Tuning an antibody Fv against an archaeal DUF4258 protein

A phenylalanine on a helix of the target, an archaeal DUF4258 domain-containing protein, sits among side chains from both chains of the starting antibody. Charged residues follow it along the helix, and a patch of strands lies alongside.

Target: MKITFTFHAEERLKKRKLLKEEVIEAIEHPDKTIKKHGSYYYQKNLGRGIIEVVCEKTEKSLNVITIYWL

Starting Fv: VH: EVQLVQSGAEVKKPGASVKVSCKASGYTFTDYIIHWVRQAPGQGLEWIGGINPDQGKTYYRRKFQGRVTMTADTSTSTVYMELSSLRSEDTAVYYCARFRDDDDDSGDGLAYWGQGTLVTVSS VL: DVQVTQSPSSLSASVGDRVTITCRSSQSLLNPLGYNGLSWYLHKPGKAPQLLIYDASTRESGVPDRFSGSGSGTDFTLTISSLQPEDFATYYCLQTYFNNLTFGQGTKVEIK

In silico complex, binder last:
């Protein structure tokens, strides 16, 4: 499944000091997954902290809406 | 303060190319995508594309794919938009713009705009 | 692709009138956190567009409170509660939820 990023999420990656690779890792190998009203919340401990990745599934892709540190 | 300052007006012949610059100041240049929007006479606002200066990734509206090239120079905090194979319908005011300062996902909007660059394509 | 349709294309009104402009998106603009990727702009000849409203209903700093936005998902409205002479302009909605950013076609507001 293709992972895409909104412009909002693209800006958050840089500002919150995250790499796309770390976000993709959280989506593909999460510590915890929450599904809520058609949205997906992936949590992952990166070692230096825990992130949550907020996604929405489309027909062809999983779209990253935002990412933040917990 | 956030400022986007564009290069001056251009007059071009059909078939030529134009390159418009947008120099950013007052913020960390690589933190924000720069978008390009145009308005042809008597027409509405039209999004052309954008560039993320952090890695140079570009996004082009399909209509412009193949004719538009956007680049960023982080050493001068400047974005460039080049439009090739110009036609008379490319006559427009071209704007660069940036999303508002966000405070944790409260919403997006193009809050900062360059002053506009008139590009006139005429024989 | 997302389509964004404004109505009306133009209108004429008197100072003091309540003006309503609508924007409809072919796909929902409501994100999982409850924010709408829909913003409103004012554009006057010779000036850059000005952001009025973001997140469908949140007024940008410095924008007079006669401007208000409402709606969610696919249907959105900009209201000017009491039209002033400086409000003659063309108004645009913009969807920013999807990366192929899409303006409505614009609504020209003319003061009688």
């Amino acid at each position: 499944m293709k992972i895409t990023f909104t412009f909002h999420a693209e800006e958050r990656l840089k500002k919150r000091k995250l790499l796309k690779e770390e976000v993709i890792e959280a989506i593909e190998h999460p510590d915890k997954t929450i599904k809520k009203h058609g949205s997906y919340y992936y949590q992952k401990n990166l070692g230096r902290g825990i992130i949550e990745v907020v996604c929405e599934k489309t027909e062809k892709s999983l779209n990253v809406i935002t990412i933040y540190w917990l | 303060e956030v400022q986007l300052v564009q290069s001056g007006a251009e007059v071009k012949k059909p078939g030529a190319s134009v390159k418009v610059s947008c120099k950013a100041s007052g913020y960390t240049f690589t933190d924000y995508i720069i978008h390009w929007v145009r308005q042809a006479p008597g027409q509405g606002l039209e999004w052309i594309g954008g560039i993320n200066p952090d890695q140079g990734k570009t996004y082009y509206r399909r209509k412009f794919q193949g004719r538009v090239t956007m680049t960023a120079d982080t050493s001068t905090s400047t974005v460039y938009m080049e439009l090739s194979s110009l036609r008379s319908e490319d006559t427009a005011v071209y704007y660069c713009a940036r999303f508002r300062d966000d405070d944790d996902d409260s919403g997006d909007g193009l809050a900062y705009w360059g002053q506009g660059t008139l590009v006139t394509v005429s024989s | 692709d997302v389509q964004v349709t404004q109505s009306p294309s133009s209108l004429s009104a008197s100072v003091g009138d309540r003006v309503t402009i609508t924007c409809r998106s072919s796909q929902s603009l409501l994100n999982p956190l409850g924010y709408n990727g829909l913003s409103w702009y004012l554009h006057k000849p010779g000036k850059a567009p000005q952001l009025l409203i973001y997140d469908a209903s949140t007024r940008e700093s410095g924008v007079p409170d006669r401007f208000s936005g409402s709606g969610s998902g696919t249907d959105f409205t900009l209201t000017i509660s009491s039209l002033q002479p400086e409000d003659f302009a063309t108004y645009y909605c913009l969807q920013t939820y999807f990366n192929n950013l899409t303006f409505g076609q614009g609504t020209k507001v003319e003061i009688k």

Every structure and outcome here is computed, and none has been confirmed by experiment. Numbering runs sequentially along each chain rather than by an antibody scheme. Each variant is compared with the parent sequence, meaning the best design so far.

If heavy-chain D31W is made, predicted binding is comparable to that of the parent sequence. The aspartate rests against target K15, and tryptophan reaches target K14 as well. The extra contact brings no apparent benefit, so aspartate stays.

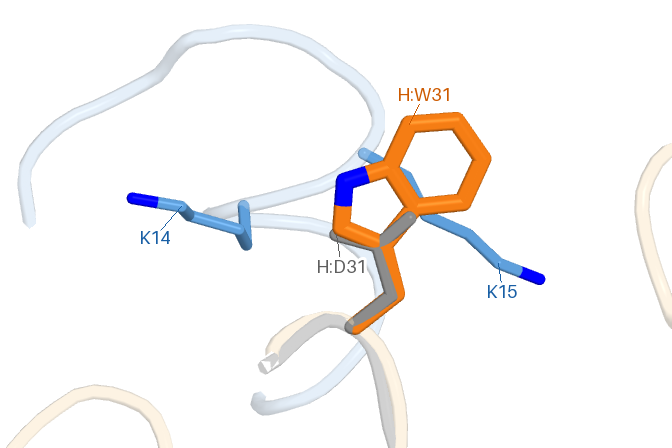
Heavy-chain D31W, with the old side chain in gray, the new one in orange, and target K14 and K15 in blue. In every panel, a dashed line is a polar contact in that particular model; the text follows the consensus of the predictions, so the two can differ.

For the variant with heavy-chain T30Y and F99Y, we'd expect stronger binding than for the parent sequence. Position 30 only grazes target K14 with either residue, while both rings at position 99, in CDR-H3, lie against target F7 and E11. These contacts don't explain the gain or show which mutation supplies it. Both are carried forward.

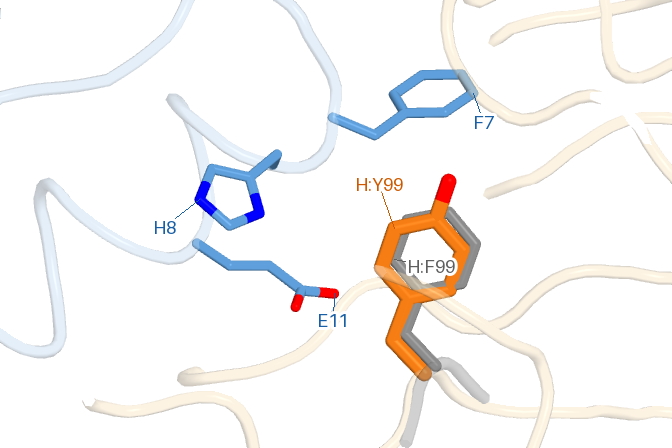
Heavy-chain F99Y with target F7, H8 and E11.

Relative to the parent sequence, light-chain N99V is predicted to strongly disfavor complex formation. This CDR-L3 asparagine hydrogen-bonds to the backbone of target F5 and F7 and nestles against T6 and F7. Valine's side chain cannot form such bonds, a plausible cause, although the variant cannot be placed reliably on the target. Asparagine stays.

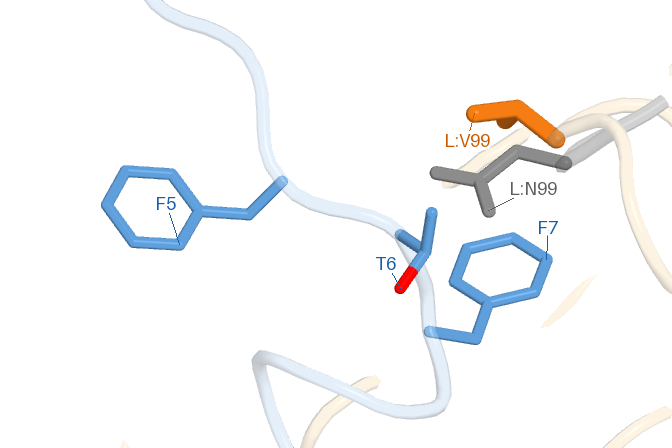
Light-chain N99V laid onto the earlier design's pose, with target F5, T6 and F7.

The heavy-chain Y99F variant is modelled as a worse binder than the parent sequence. Phenylalanine still meets target F7 and E11, though heavy-chain D105 loses its packing against target T66. This reversal isolates a benefit from the tyrosine, whose hydroxyl may suit the polar surroundings of target E11. Tyrosine is kept.

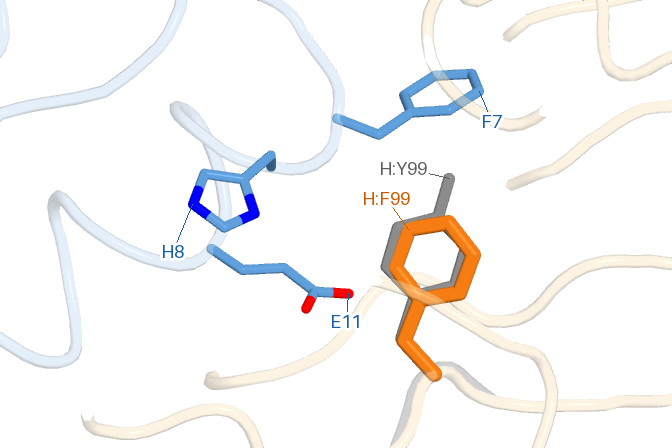
Heavy-chain Y99F with target F7, H8 and E11.

The binder bearing heavy-chain N52Y is expected to hold the target far less well than the parent sequence. In CDR-H2, asparagine hydrogen-bonds to target E10. Tyrosine presses against that residue and bonds to its backbone, while heavy-chain Y99 loses contact with target E11. The larger ring may displace the helix, and it is not adopted.

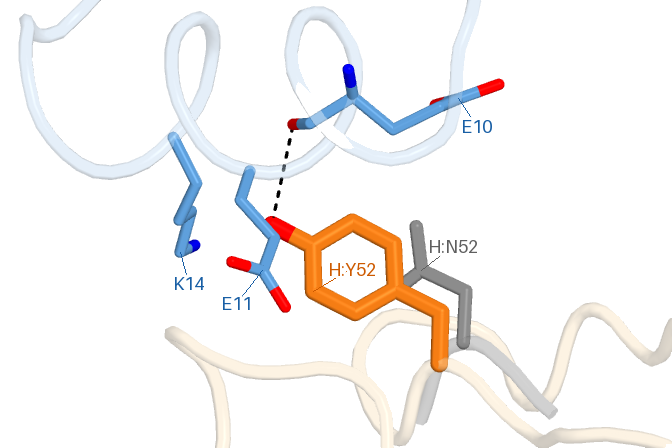
Heavy-chain N52Y with target E10, E11 and K14.

If heavy-chain D102W and D105H are made together in CDR-H3, predicted binding is far poorer. Tryptophan lies against target R12 and K15, which the aspartate only brushed. At position 105, however, hydrogen bonds to target H8 and T66 and a salt bridge to R16 give way to a backbone bond with R12. Removing acids beside this basic surface probably hurts, though neither mutation can be blamed alone. Both are dropped.

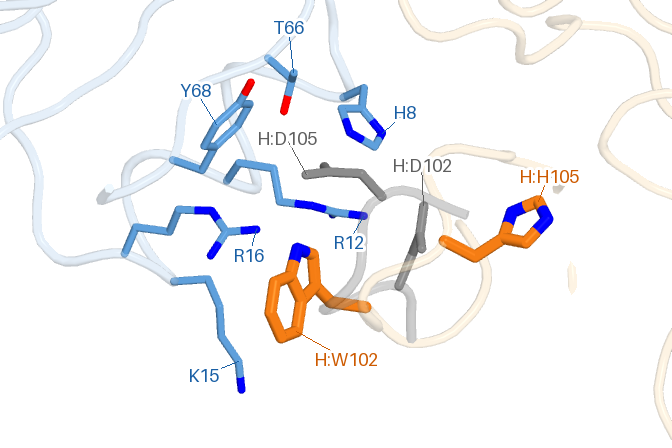
Heavy-chain D102W and D105H with target H8, R12, K15, R16, T66 and Y68.

For the light-chain F98S variant, we'd expect stronger binding than for the parent sequence. Neither residue at this CDR-L3 position keeps a steady hold on the target. Elsewhere, light-chain P32 gains contact with target E56, light-chain L33 meets target I65, and heavy-chain D102 hydrogen-bonds to target H8, although heavy-chain D105 loses its packing there. Removing the ring may let neighboring loops settle differently. Serine joins the parent sequence.

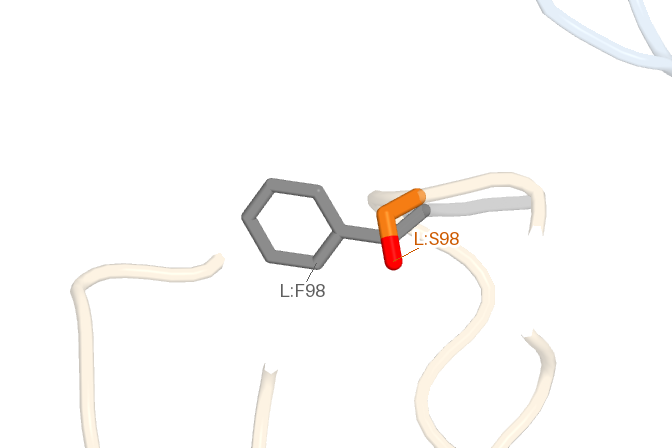
Light-chain F98S, with no target residue close enough to be drawn.

Relative to this new parent sequence, heavy-chain D102S leaves predicted complex formation about the same. Aspartate's hydrogen bond to target H8 is exchanged for backbone bonds with target R12 and K15. Gains and losses seem to balance, and aspartate stays.

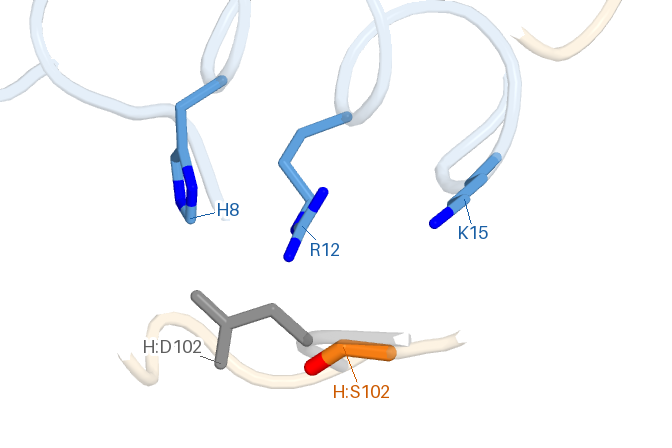
Heavy-chain D102S with target H8, R12 and K15.

The variant with heavy-chain Q55D and D102S is computed to be about as good a binder as the parent sequence. Serine again trades target H8 for R12 and K15. In CDR-H2, a glutamine with no lasting contact becomes an acid near target E10, a possible repulsion with no evident net cost. Neither mutation is kept.

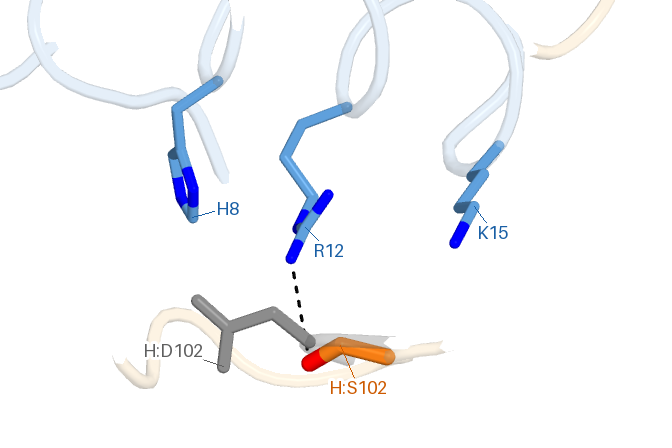
Heavy-chain D102S in the paired variant, with target H8, R12 and K15.

The binder bearing light-chain T96G is predicted to stick far less well than the parent sequence. Neither residue makes a stable target contact, but neighboring light-chain Y97 loses its packing against target E56, and heavy-chain D102 shifts from target H8 to R12. Glycine may loosen CDR-L3, making the effect indirect. Threonine stays.

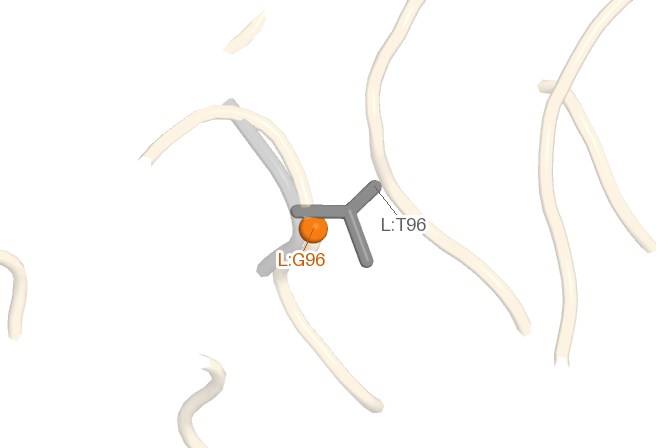
Light-chain T96G, with no target residue close enough to be drawn.

If heavy-chain Q55D is made alone, binding is expected to be comparable. Where glutamine had no steady partner, aspartate again sits near the like charge of target E10. This peripheral position appears tolerant, and the parent sequence is unchanged.

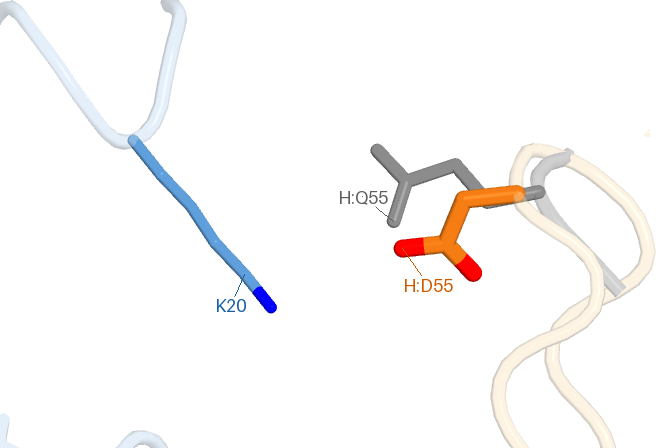
Heavy-chain Q55D with target K20.

For the variant with heavy-chain D31V and light-chain P32W, we'd expect far weaker binding. Valine adds contact with target K14, as the tolerated tryptophan did there, so suspicion falls on the CDR-L1 mutation, without proof. Proline fits against target S39, V54, E56 and I65, with a backbone hydrogen bond to Y41. Its bulky replacement reaches target G38 and bonds to E56 but loses V54 and Y41. Both mutations are dropped.

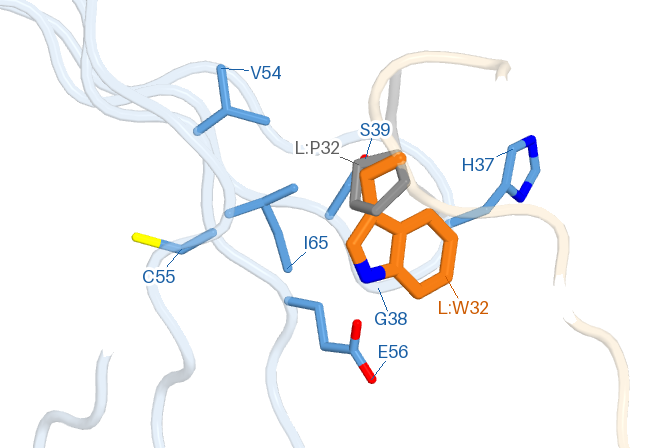
Light-chain P32W with target H37, G38, S39, V54, C55, E56 and I65.

Relative to the parent sequence, heavy-chain Y30T with D108N is predicted to disfavor complex formation. Position 30 still only skims target K14. In CDR-H3, asparagine keeps the hydrogen bond to target H8 but loses aspartate's packing there, along with its charge. That may matter, but the two mutations are not separated, and neither is kept.

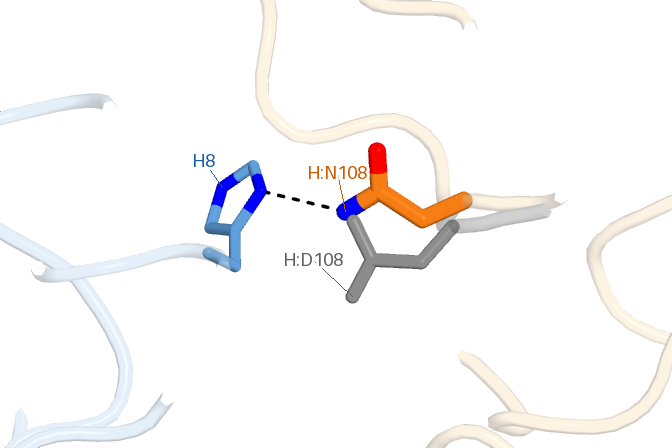
Heavy-chain D108N with target H8.

The variant with heavy-chain Y59F and light-chain P32N is modelled as a far worse binder than the parent sequence. Phenylalanine in CDR-H2 still touches target F7 but lacks the hydroxyl that bonded to target E10. Asparagine makes hydrogen bonds with target S39, C55 and E56, yet gives up proline's nonpolar contacts with V54 and I65. Either loss could be responsible, and both mutations are discarded.

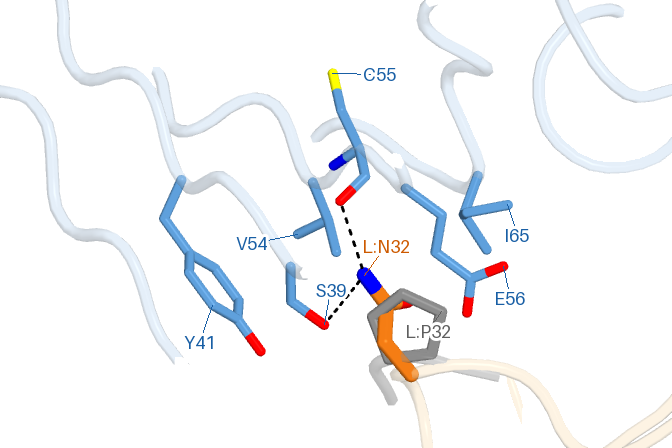
Light-chain P32N with target S39, Y41, V54, C55, E56 and I65.

The binder bearing heavy-chain Y59H is expected to grip the target far less well than the parent sequence. Tyrosine both leans on target F7 and hydrogen-bonds to E10. The shorter histidine may be unable to do both, though its placement is too uncertain to assign contacts. Tyrosine stays.

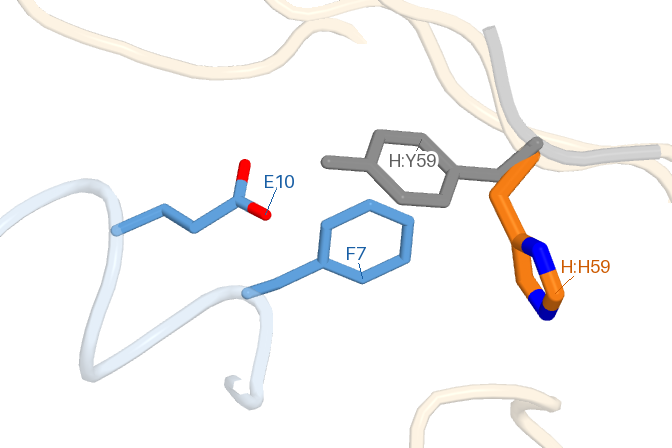
Heavy-chain Y59H with target F7 and E10.

The best design overall carries heavy-chain T30Y and F99Y with light-chain F98S. Its interface is confidently modelled, and its predicted binding is far better than that of the starting Fv.

Final Fv: VH: EVQLVQSGAEVKKPGASVKVSCKASGYTFYDYIIHWVRQAPGQGLEWIGGINPDQGKTYYRRKFQGRVTMTADTSTSTVYMELSSLRSEDTAVYYCARYRDDDDDSGDGLAYWGQGTLVTVSS VL: DVQVTQSPSSLSASVGDRVTITCRSSQSLLNPLGYNGLSWYLHKPGKAPQLLIYDASTRESGVPDRFSGSGSGTDFTLTISSLQPEDFATYYCLQTYSNNLTFGQGTKVEIK

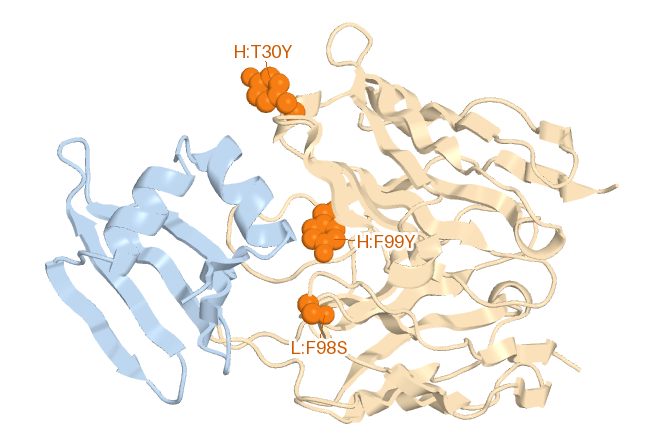
The whole final complex, with the target in pale blue, the binder in pale orange and the side chains that differ from the start as orange spheres.

The predictions favor enclosing target F7 with heavy-chain I33, H35, W47, Y59 and Y99 and light-chain L101, while the amide of light-chain N99 bonds to the target backbone. Tyrosine suits heavy-chain positions 59 and 99, where target F7 borders glutamates. The favored CDR-H3 is acidic, with heavy-chain D103, D105 and D108 facing target H8, K15 and R16, although heavy-chain position 102 also accepts serine. Against the target's strands, the preferred residues are nonpolar light-chain P32 and L33. Away from direct contact, light-chain position 98 does better with serine than phenylalanine.

The predictions argue against a large ring at heavy-chain 52, histidine at heavy-chain 59, glycine at light-chain 96 and valine at light-chain 99. Replacing light-chain P32 or heavy-chain D105 or D108 also looks risky, though that evidence comes only from paired mutations.